The surface this minibinder covered on a nucleoside-diphosphate sugar epimerase/dehydratase from Marinomonas ran from a helix bearing a tyrosine and a phenylalanine to a tryptophan and a neighboring strand, with several acidic side chains around them. Every structure and every effect on binding described here was a computational prediction, not an experimental measurement.

Target sequence: MSIFRFVKYVITKTKMAHTHSSKKIIVNGVDYPSFNLASELQRSGDYDIIAFIDEEPWSNKTELLGATLHYPSDISALIYRYDVDAVITFDQTPPFFSAPLLKEINDTKASLVSLNKDDTLKKHLNAITSKLTQDSG

Starting binder, 67 residues: NEEVREQARRMWRRILEVAAERRELIESGGPDSAGELRNAPLLLAIYIERFIRYLARQARLARRQQQ

The predicted pose of the binder on its target:
Amino acid sequence: MSIFRFVKYVITKTKMAHTHSSKKIIVNGVDYPSFNLASELQRSGDYDIIAFIDEEPWSNKTELLGATLHYPSDISALIYRYDVDAVITFDQTPPFFSAPLLKEINDTKASLVSLNKDDTLKKHLNAITSKLTQDSG
Amino acid sequence: NEEVREQARRMWRRILEVAAERRELIESGGPDSAGELRNAPLLLAIYIERFIRYLARQARLARRQQQ
């Protein structure tokens, strides 16, 4: 048995033993506001970062905070494959979503959370927790 | 190769933007900025490393094409 299969087996078995699961998110952007928000969400233990989104080819399939960078066109497939709860984006930060892509995301179960880049990290964190924890109750 | 040069220019421009963002992050730090300050050196270093690796890879590919 390869170490990757063993690690995947252990992670899966551990998650089956828990009654509470983490919320799964995609973060659109790889600048400091996006990085800092993703880092703090990950540190809380209540969120899994499924992917970061960047449109530059040289960044695709690289890693950030343990998650892989993907193109915006991959978002819908990622949502369905990993049962993603939310896509987080900043109004002033690339990648900007085209109208067709926005409609594609809005047709999924995932919430699209749009944040103002000028707000503090604390305000960003509060917006995310308010949006996503309400569904559990 | 013009495509390689254009890509390198975009990566360098992004590094300058990230550096400016890092500087603003450090200067605007307040009592609730522990996470932001912890991350301040990391993202810029990641972008610089990616740029260096990209240039090295393109140099190796160019040498192989001349052989």

The first candidate, Glu6→Ser/Glu21→Lys, scored far above the starting design and became the baseline, the design on which further substitutions were made. Binder position 6, in the first helix, had no stable contact either way. Further along that helix, Glu21 had rested against target Tyr32 and hydrogen-bonded to its backbone, but it also lay near the negative charge of target Asp31. Lys21 still touched Tyr32, without the hydrogen bond or the like charge. Relief of repulsion is a plausible explanation, although nearby contacts also shifted and neither substitution was tested alone.

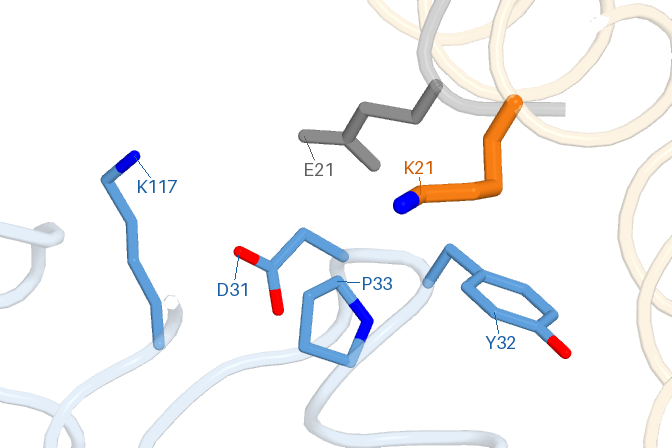
Glu21→Lys, with the old side chain in gray, the new one in orange, and target Asp31, Tyr32, Pro33 and Lys117 in blue. Dashes in these pictures mark polar contacts in a single prediction; the description keeps to bonds found in a majority of the models.

With Ala40→Pro, in the binder's second helix, predicted affinity fell. Both residues touched target Tyr32, but binder Leu25 left that ring, Ile46 left target Phe35, and binder Glu36 lost its hydrogen bond to target Asn36. Proline may have distorted the helix or simply been too large for the site.

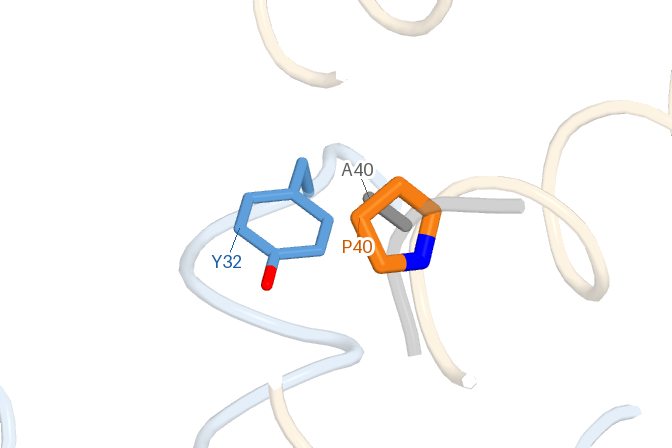
Ala40→Pro beside target Tyr32.

Arg14→Phe/Leu43→Val gave a far poorer predicted binder. In the baseline, binder Arg14 formed a salt bridge with target Asp54 and lay against target Trp58, while binder Leu43 met target Tyr32 and Phe35. The candidate could not be placed reliably on the target, so its contacts were unknown. Phenylalanine cannot form a salt bridge and valine suits helices less well than leucine, so either could have contributed.

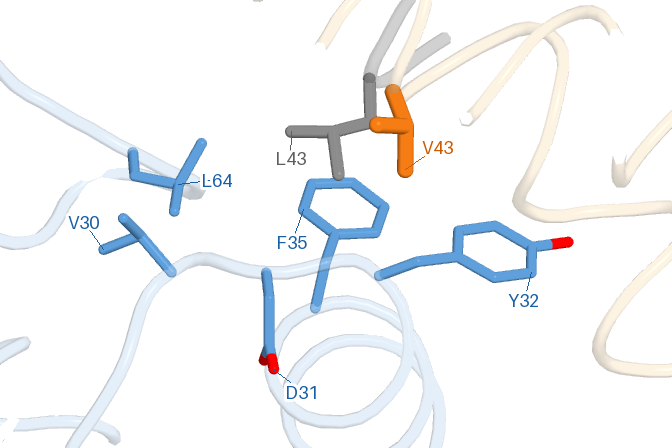
Leu43→Val among target Val30, Asp31, Tyr32, Phe35 and Leu64.

Arg38→Thr/Asn39→Glu, in the second helix, scored far below the baseline and also yielded no trustworthy complex. Binder Arg38 had sat near the like charge of target Arg43, while binder Asn39 had touched target Phe35 and hydrogen-bonded to target Asn36, Ser39 and Glu40. A charged glutamate cannot donate hydrogen bonds as the amide does, and it would face an acid. That makes position 39 the likelier culprit, though the pair was never separated.

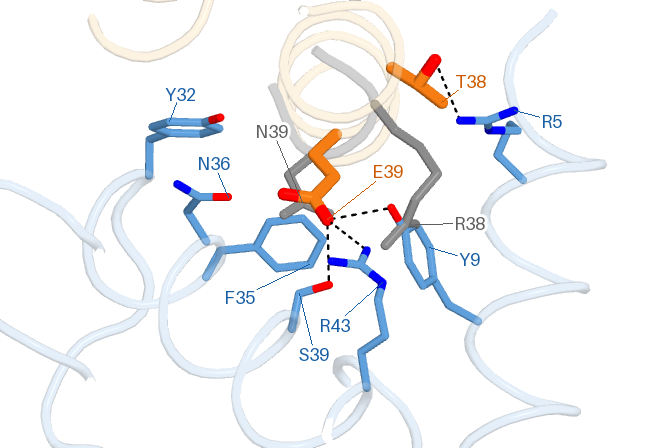
Arg38→Thr/Asn39→Glu with target residues including Phe35, Asn36, Ser39 and Arg43.

Leu42→Gly/Arg50→Tyr, also in the second helix, was computed to be strongly unfavorable. Binder Tyr50 preserved the arginine's hydrogen bonds to target Thr62 and the Glu63 backbone, and added close contact with target Trp58 and Thr62. Gly42, however, gave up the leucine's contact with target Phe35, and binder Leu25 and Ile46 lost their aromatic partners too. Stripping away nonpolar surface and loosening the helix with glycine may have outweighed anything the tyrosine offered.

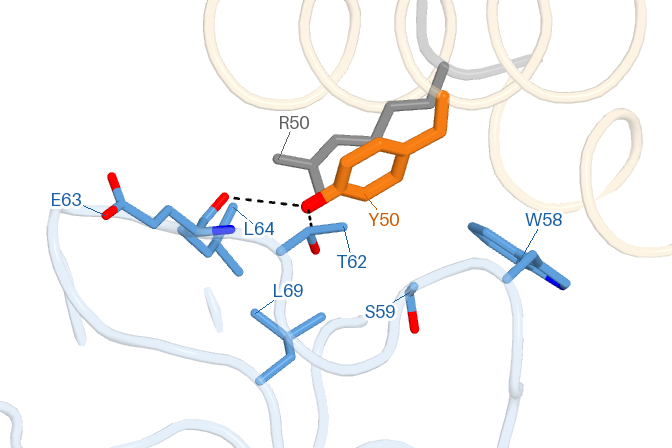
Arg50→Tyr with target residues including Trp58, Thr62, Glu63 and Leu64.

Arg14→Lys made predicted affinity fall sharply. The binder's lysine paired with target Asp31, abandoning the arginine's partners, Asp54 and Trp58. Binder Arg10 also lost its close fit against target Glu56, and binder Leu25 came off target Tyr32. Positive charge alone was evidently insufficient here, and arginine's longer reach and flat guanidinium group probably suited the acid and the ring together.

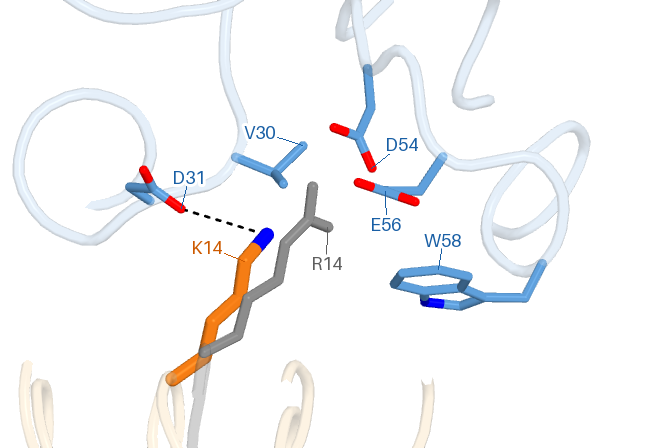
Arg14→Lys near target Val30, Asp31, Asp54, Glu56 and Trp58.

Arg14→Lys/Leu43→Ala scored about level with the baseline and was not kept. Binder Lys14 again paired with target Asp31, and the small Ala43 still reached target Tyr32 and Phe35. Although some neighboring contacts disappeared, binder Val18 gained contact with Tyr32, and binder Tyr47 added hydrogen bonds to the target backbone at Asp31 and Tyr32. Since the lysine alone had been so costly, alanine compensated in this setting, perhaps by letting the helices settle differently against the target.

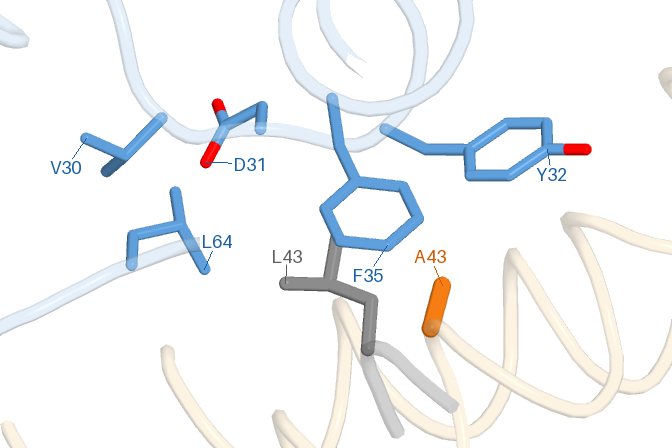
Leu43→Ala among target Val30, Asp31, Tyr32, Phe35 and Leu64.

The Ala40→Val candidate was a poorer predicted binder. Valine still touched target Tyr32, but binder Leu25 lost that contact, and binder Glu36 lost its hydrogen bonds to target Tyr32 and Asn36. Together with the proline result, this suggested little room for anything larger than alanine.

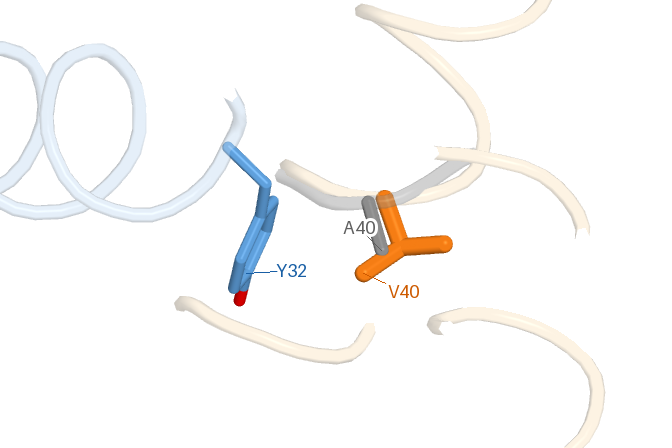
Ala40→Val beside target Tyr32.

Leu43→Trp scored far below the baseline. The binder's new tryptophan retained target Tyr32 and Phe35, reached Asp31 and hydrogen-bonded to the Val30 backbone. Across the interface, though, binder Arg14 lost its salt bridge with target Asp54, and binder Gln7 and Arg10 no longer nestled against target Trp58 and Glu56, respectively. The bulky ring seemingly gained local contacts by displacing the first helix.

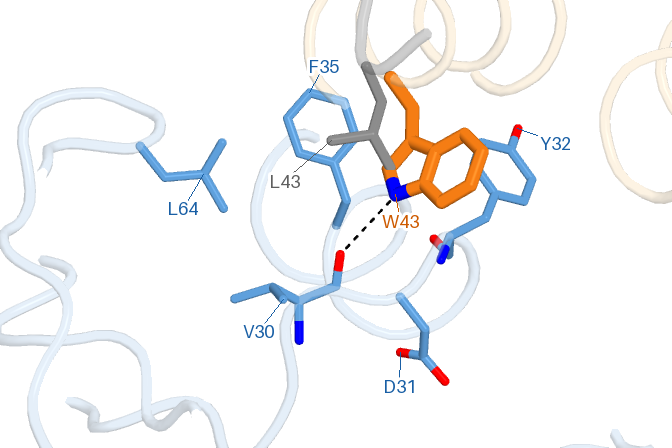
Leu43→Trp among target Val30, Asp31, Tyr32, Phe35 and Leu64.

For Lys21→Leu, predicted affinity fell steeply. Leucine lay against target Tyr32 as lysine had, and only the hydrogen bond from binder Glu36 to target Asn36 disappeared, which hardly explained so large a drop. Lysine's charge may have complemented this acidic region even without a direct salt bridge.

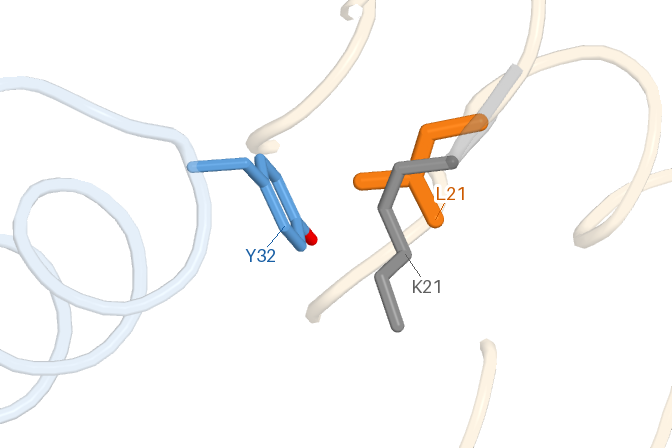
Lys21→Leu beside target Tyr32.

Tyr47→Gln, in the second helix, was computed to be favorable and joined the baseline. The binder's tyrosine had hydrogen-bonded to the backbone of target Val30, which glutamine only grazed. Meanwhile, binder Arg10 and Tyr54 both came to rest against target Trp58. The smaller side chain may have allowed a closer fit around that tryptophan, worth more than the lost bond.

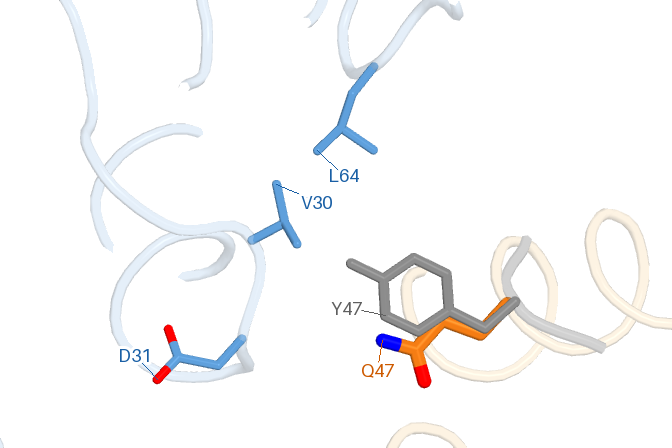
Tyr47→Gln near target Val30, Asp31 and Leu64.

Glu36→Ser left predicted affinity essentially unchanged, so glutamate stayed. At this second-helix position, both binder residues made a backbone hydrogen bond to target Tyr32 and also bonded to target Asn36.

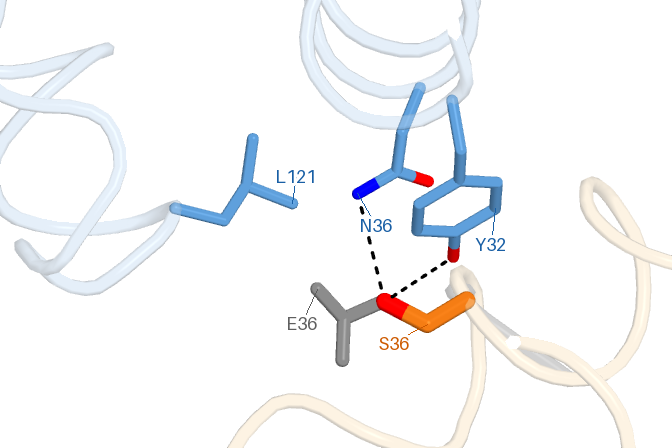
Glu36→Ser near target Tyr32, Asn36 and Leu121.

Arg10→Met, in the first helix, scored below the baseline. The binder's arginine had lain along target Glu56 and Trp58 and formed a salt bridge with the former, whereas methionine merely brushed them. A long neutral chain apparently could not replace the charged one.

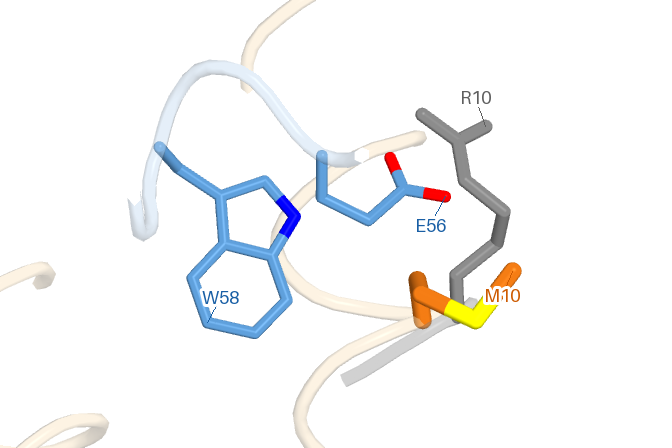
Arg10→Met beside target Glu56 and Trp58.

Glu36→Leu was computed to be roughly neutral and was not adopted. Leucine made no lasting contact, dropping the hydrogen bonds to target Tyr32 and Asn36, while binder Ala34 picked up contact with target Glu40. Those bonds therefore looked dispensable or easily offset.

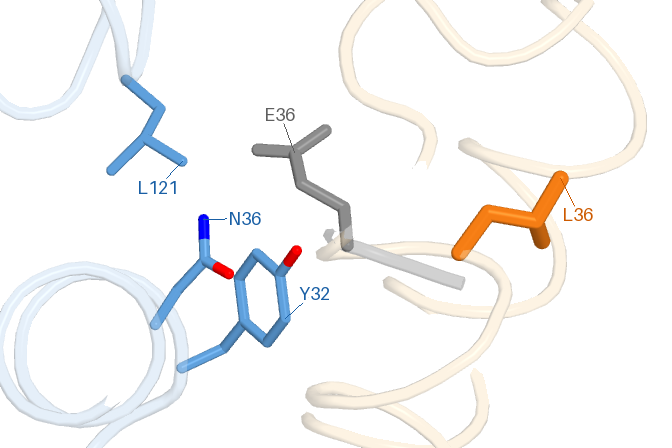
Glu36→Leu near target Tyr32, Asn36 and Leu121.

Leu43→Arg produced a much poorer predicted binder, with no dependable placement on the target. The binder's leucine had sat against target Tyr32 and Phe35, where burying a long, charged side chain would probably be costly.

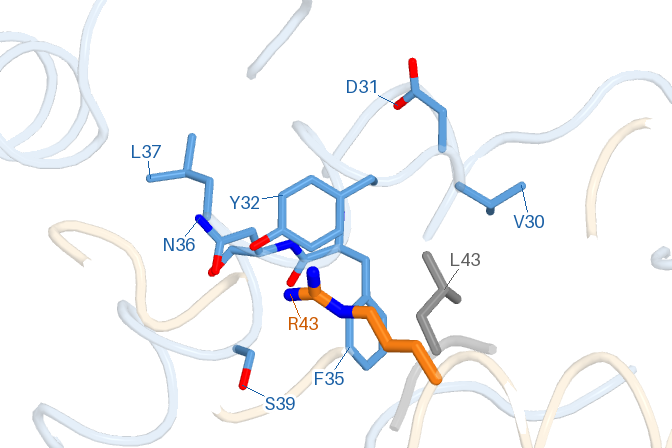
Leu43→Arg, with the candidate laid onto the earlier design's pose, among target residues including Asp31, Tyr32, Phe35 and Asn36.

Arg10→Ala lowered predicted affinity. Alanine lost the arginine's contacts with target Glu56 and Trp58, and binder Glu36 also lost its bond to target Asn36. As with methionine, the missing salt bridge and ring contact were the likely cause.

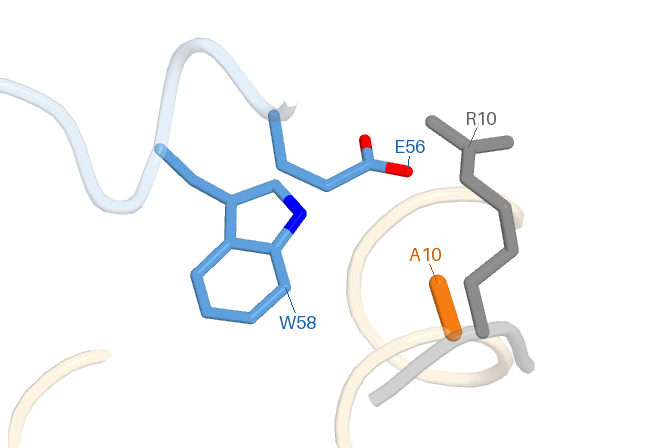
Arg10→Ala beside target Glu56 and Trp58.

With Pro41→Thr, predicted affinity rose, and the substitution entered the baseline. Neither binder residue touched the target consistently. Binder Leu25 lost target Tyr32 and binder Glu36 lost its bond to target Asn36, so the contacts did not explain the gain. Position 41 lies in the second helix, where replacing proline restores a backbone NH and might have improved the geometry.

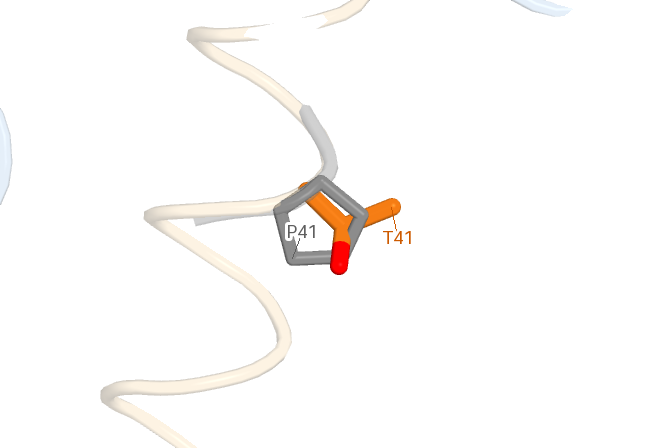
Pro41→Thr, with the old binder laid onto the new pose and no target residue close enough to be drawn.

Glu36→Ser, repeated on this new baseline, again scored about the same and was left out. The binder's serine kept the backbone bond to target Tyr32 and added hydrogen bonds to Tyr32 and Asn36. Extra polar contacts here brought no evident benefit.

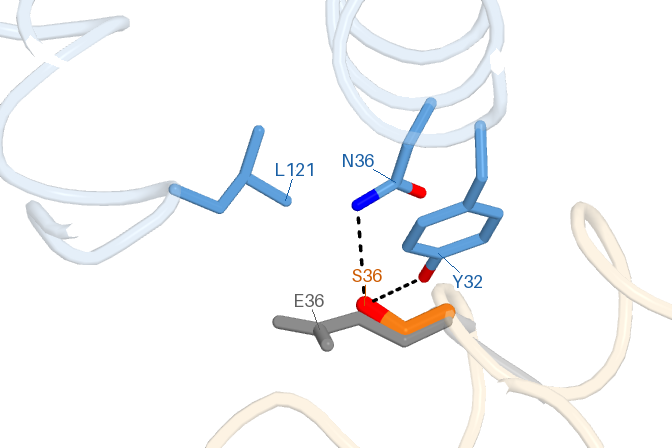
Glu36→Ser with target Tyr32, Asn36 and Leu121.

Arg53→Glu made no appreciable difference to predicted affinity and was not carried forward. Neither side chain at this second-helix binder position engaged the target steadily, which probably explains why a charge reversal was tolerated.

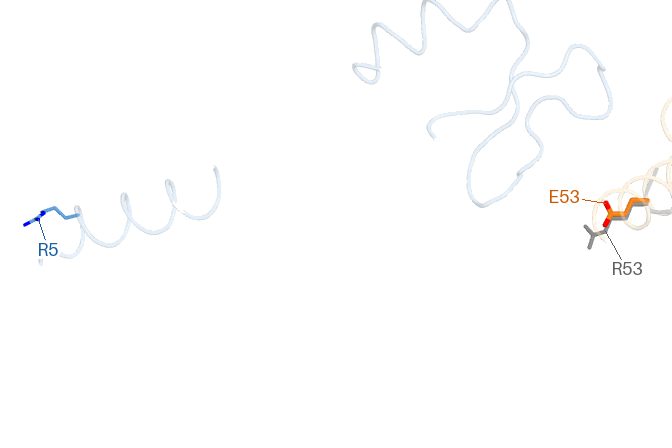
Arg53→Glu with target Arg5.

The best design overall carried Glu6→Ser/Glu21→Lys/Pro41→Thr/Tyr47→Gln. It was a far better predicted binder than the start, and its interface was modelled with confidence.

Final binder: NEEVRSQARRMWRRILEVAAKRRELIESGGPDSAGELRNATLLLAIQIERFIRYLARQARLARRQQQ

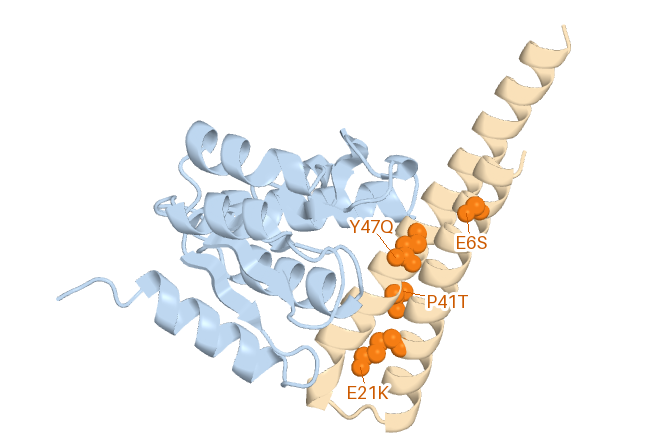
The whole final complex, with the target in pale blue, the binder in pale orange, and side chains that differ from the start as orange spheres.

For this target, the predictions favored a first helix presenting positive side chains to the acidic and aromatic surface. That meant Arg10 against target Glu56 and Trp58, Arg14 against target Asp54 and Trp58, and Lys21 against target Tyr32. Neutral replacements at binder positions 10 and 21 were unfavorable, and lysine at 14 was tolerated only alongside alanine at 43.

On the binder's second helix, they favored a small alanine at 40 against target Tyr32, threonine over proline at 41, and glutamine over tyrosine at 47. Binder Leu42, Leu43 and Ile46 gave target Phe35 a nonpolar cover, and binder Asn39 supplied hydrogen bonds to the same target helix, although positions 39 and 42 were changed only in pairs and 46 was never varied. Binder positions 36 and 53 were permissive. The choices to avoid, by these predictions, were bulk at 40, a very large or positively charged residue at 43, and probably an acid facing target Asp31 or Glu40.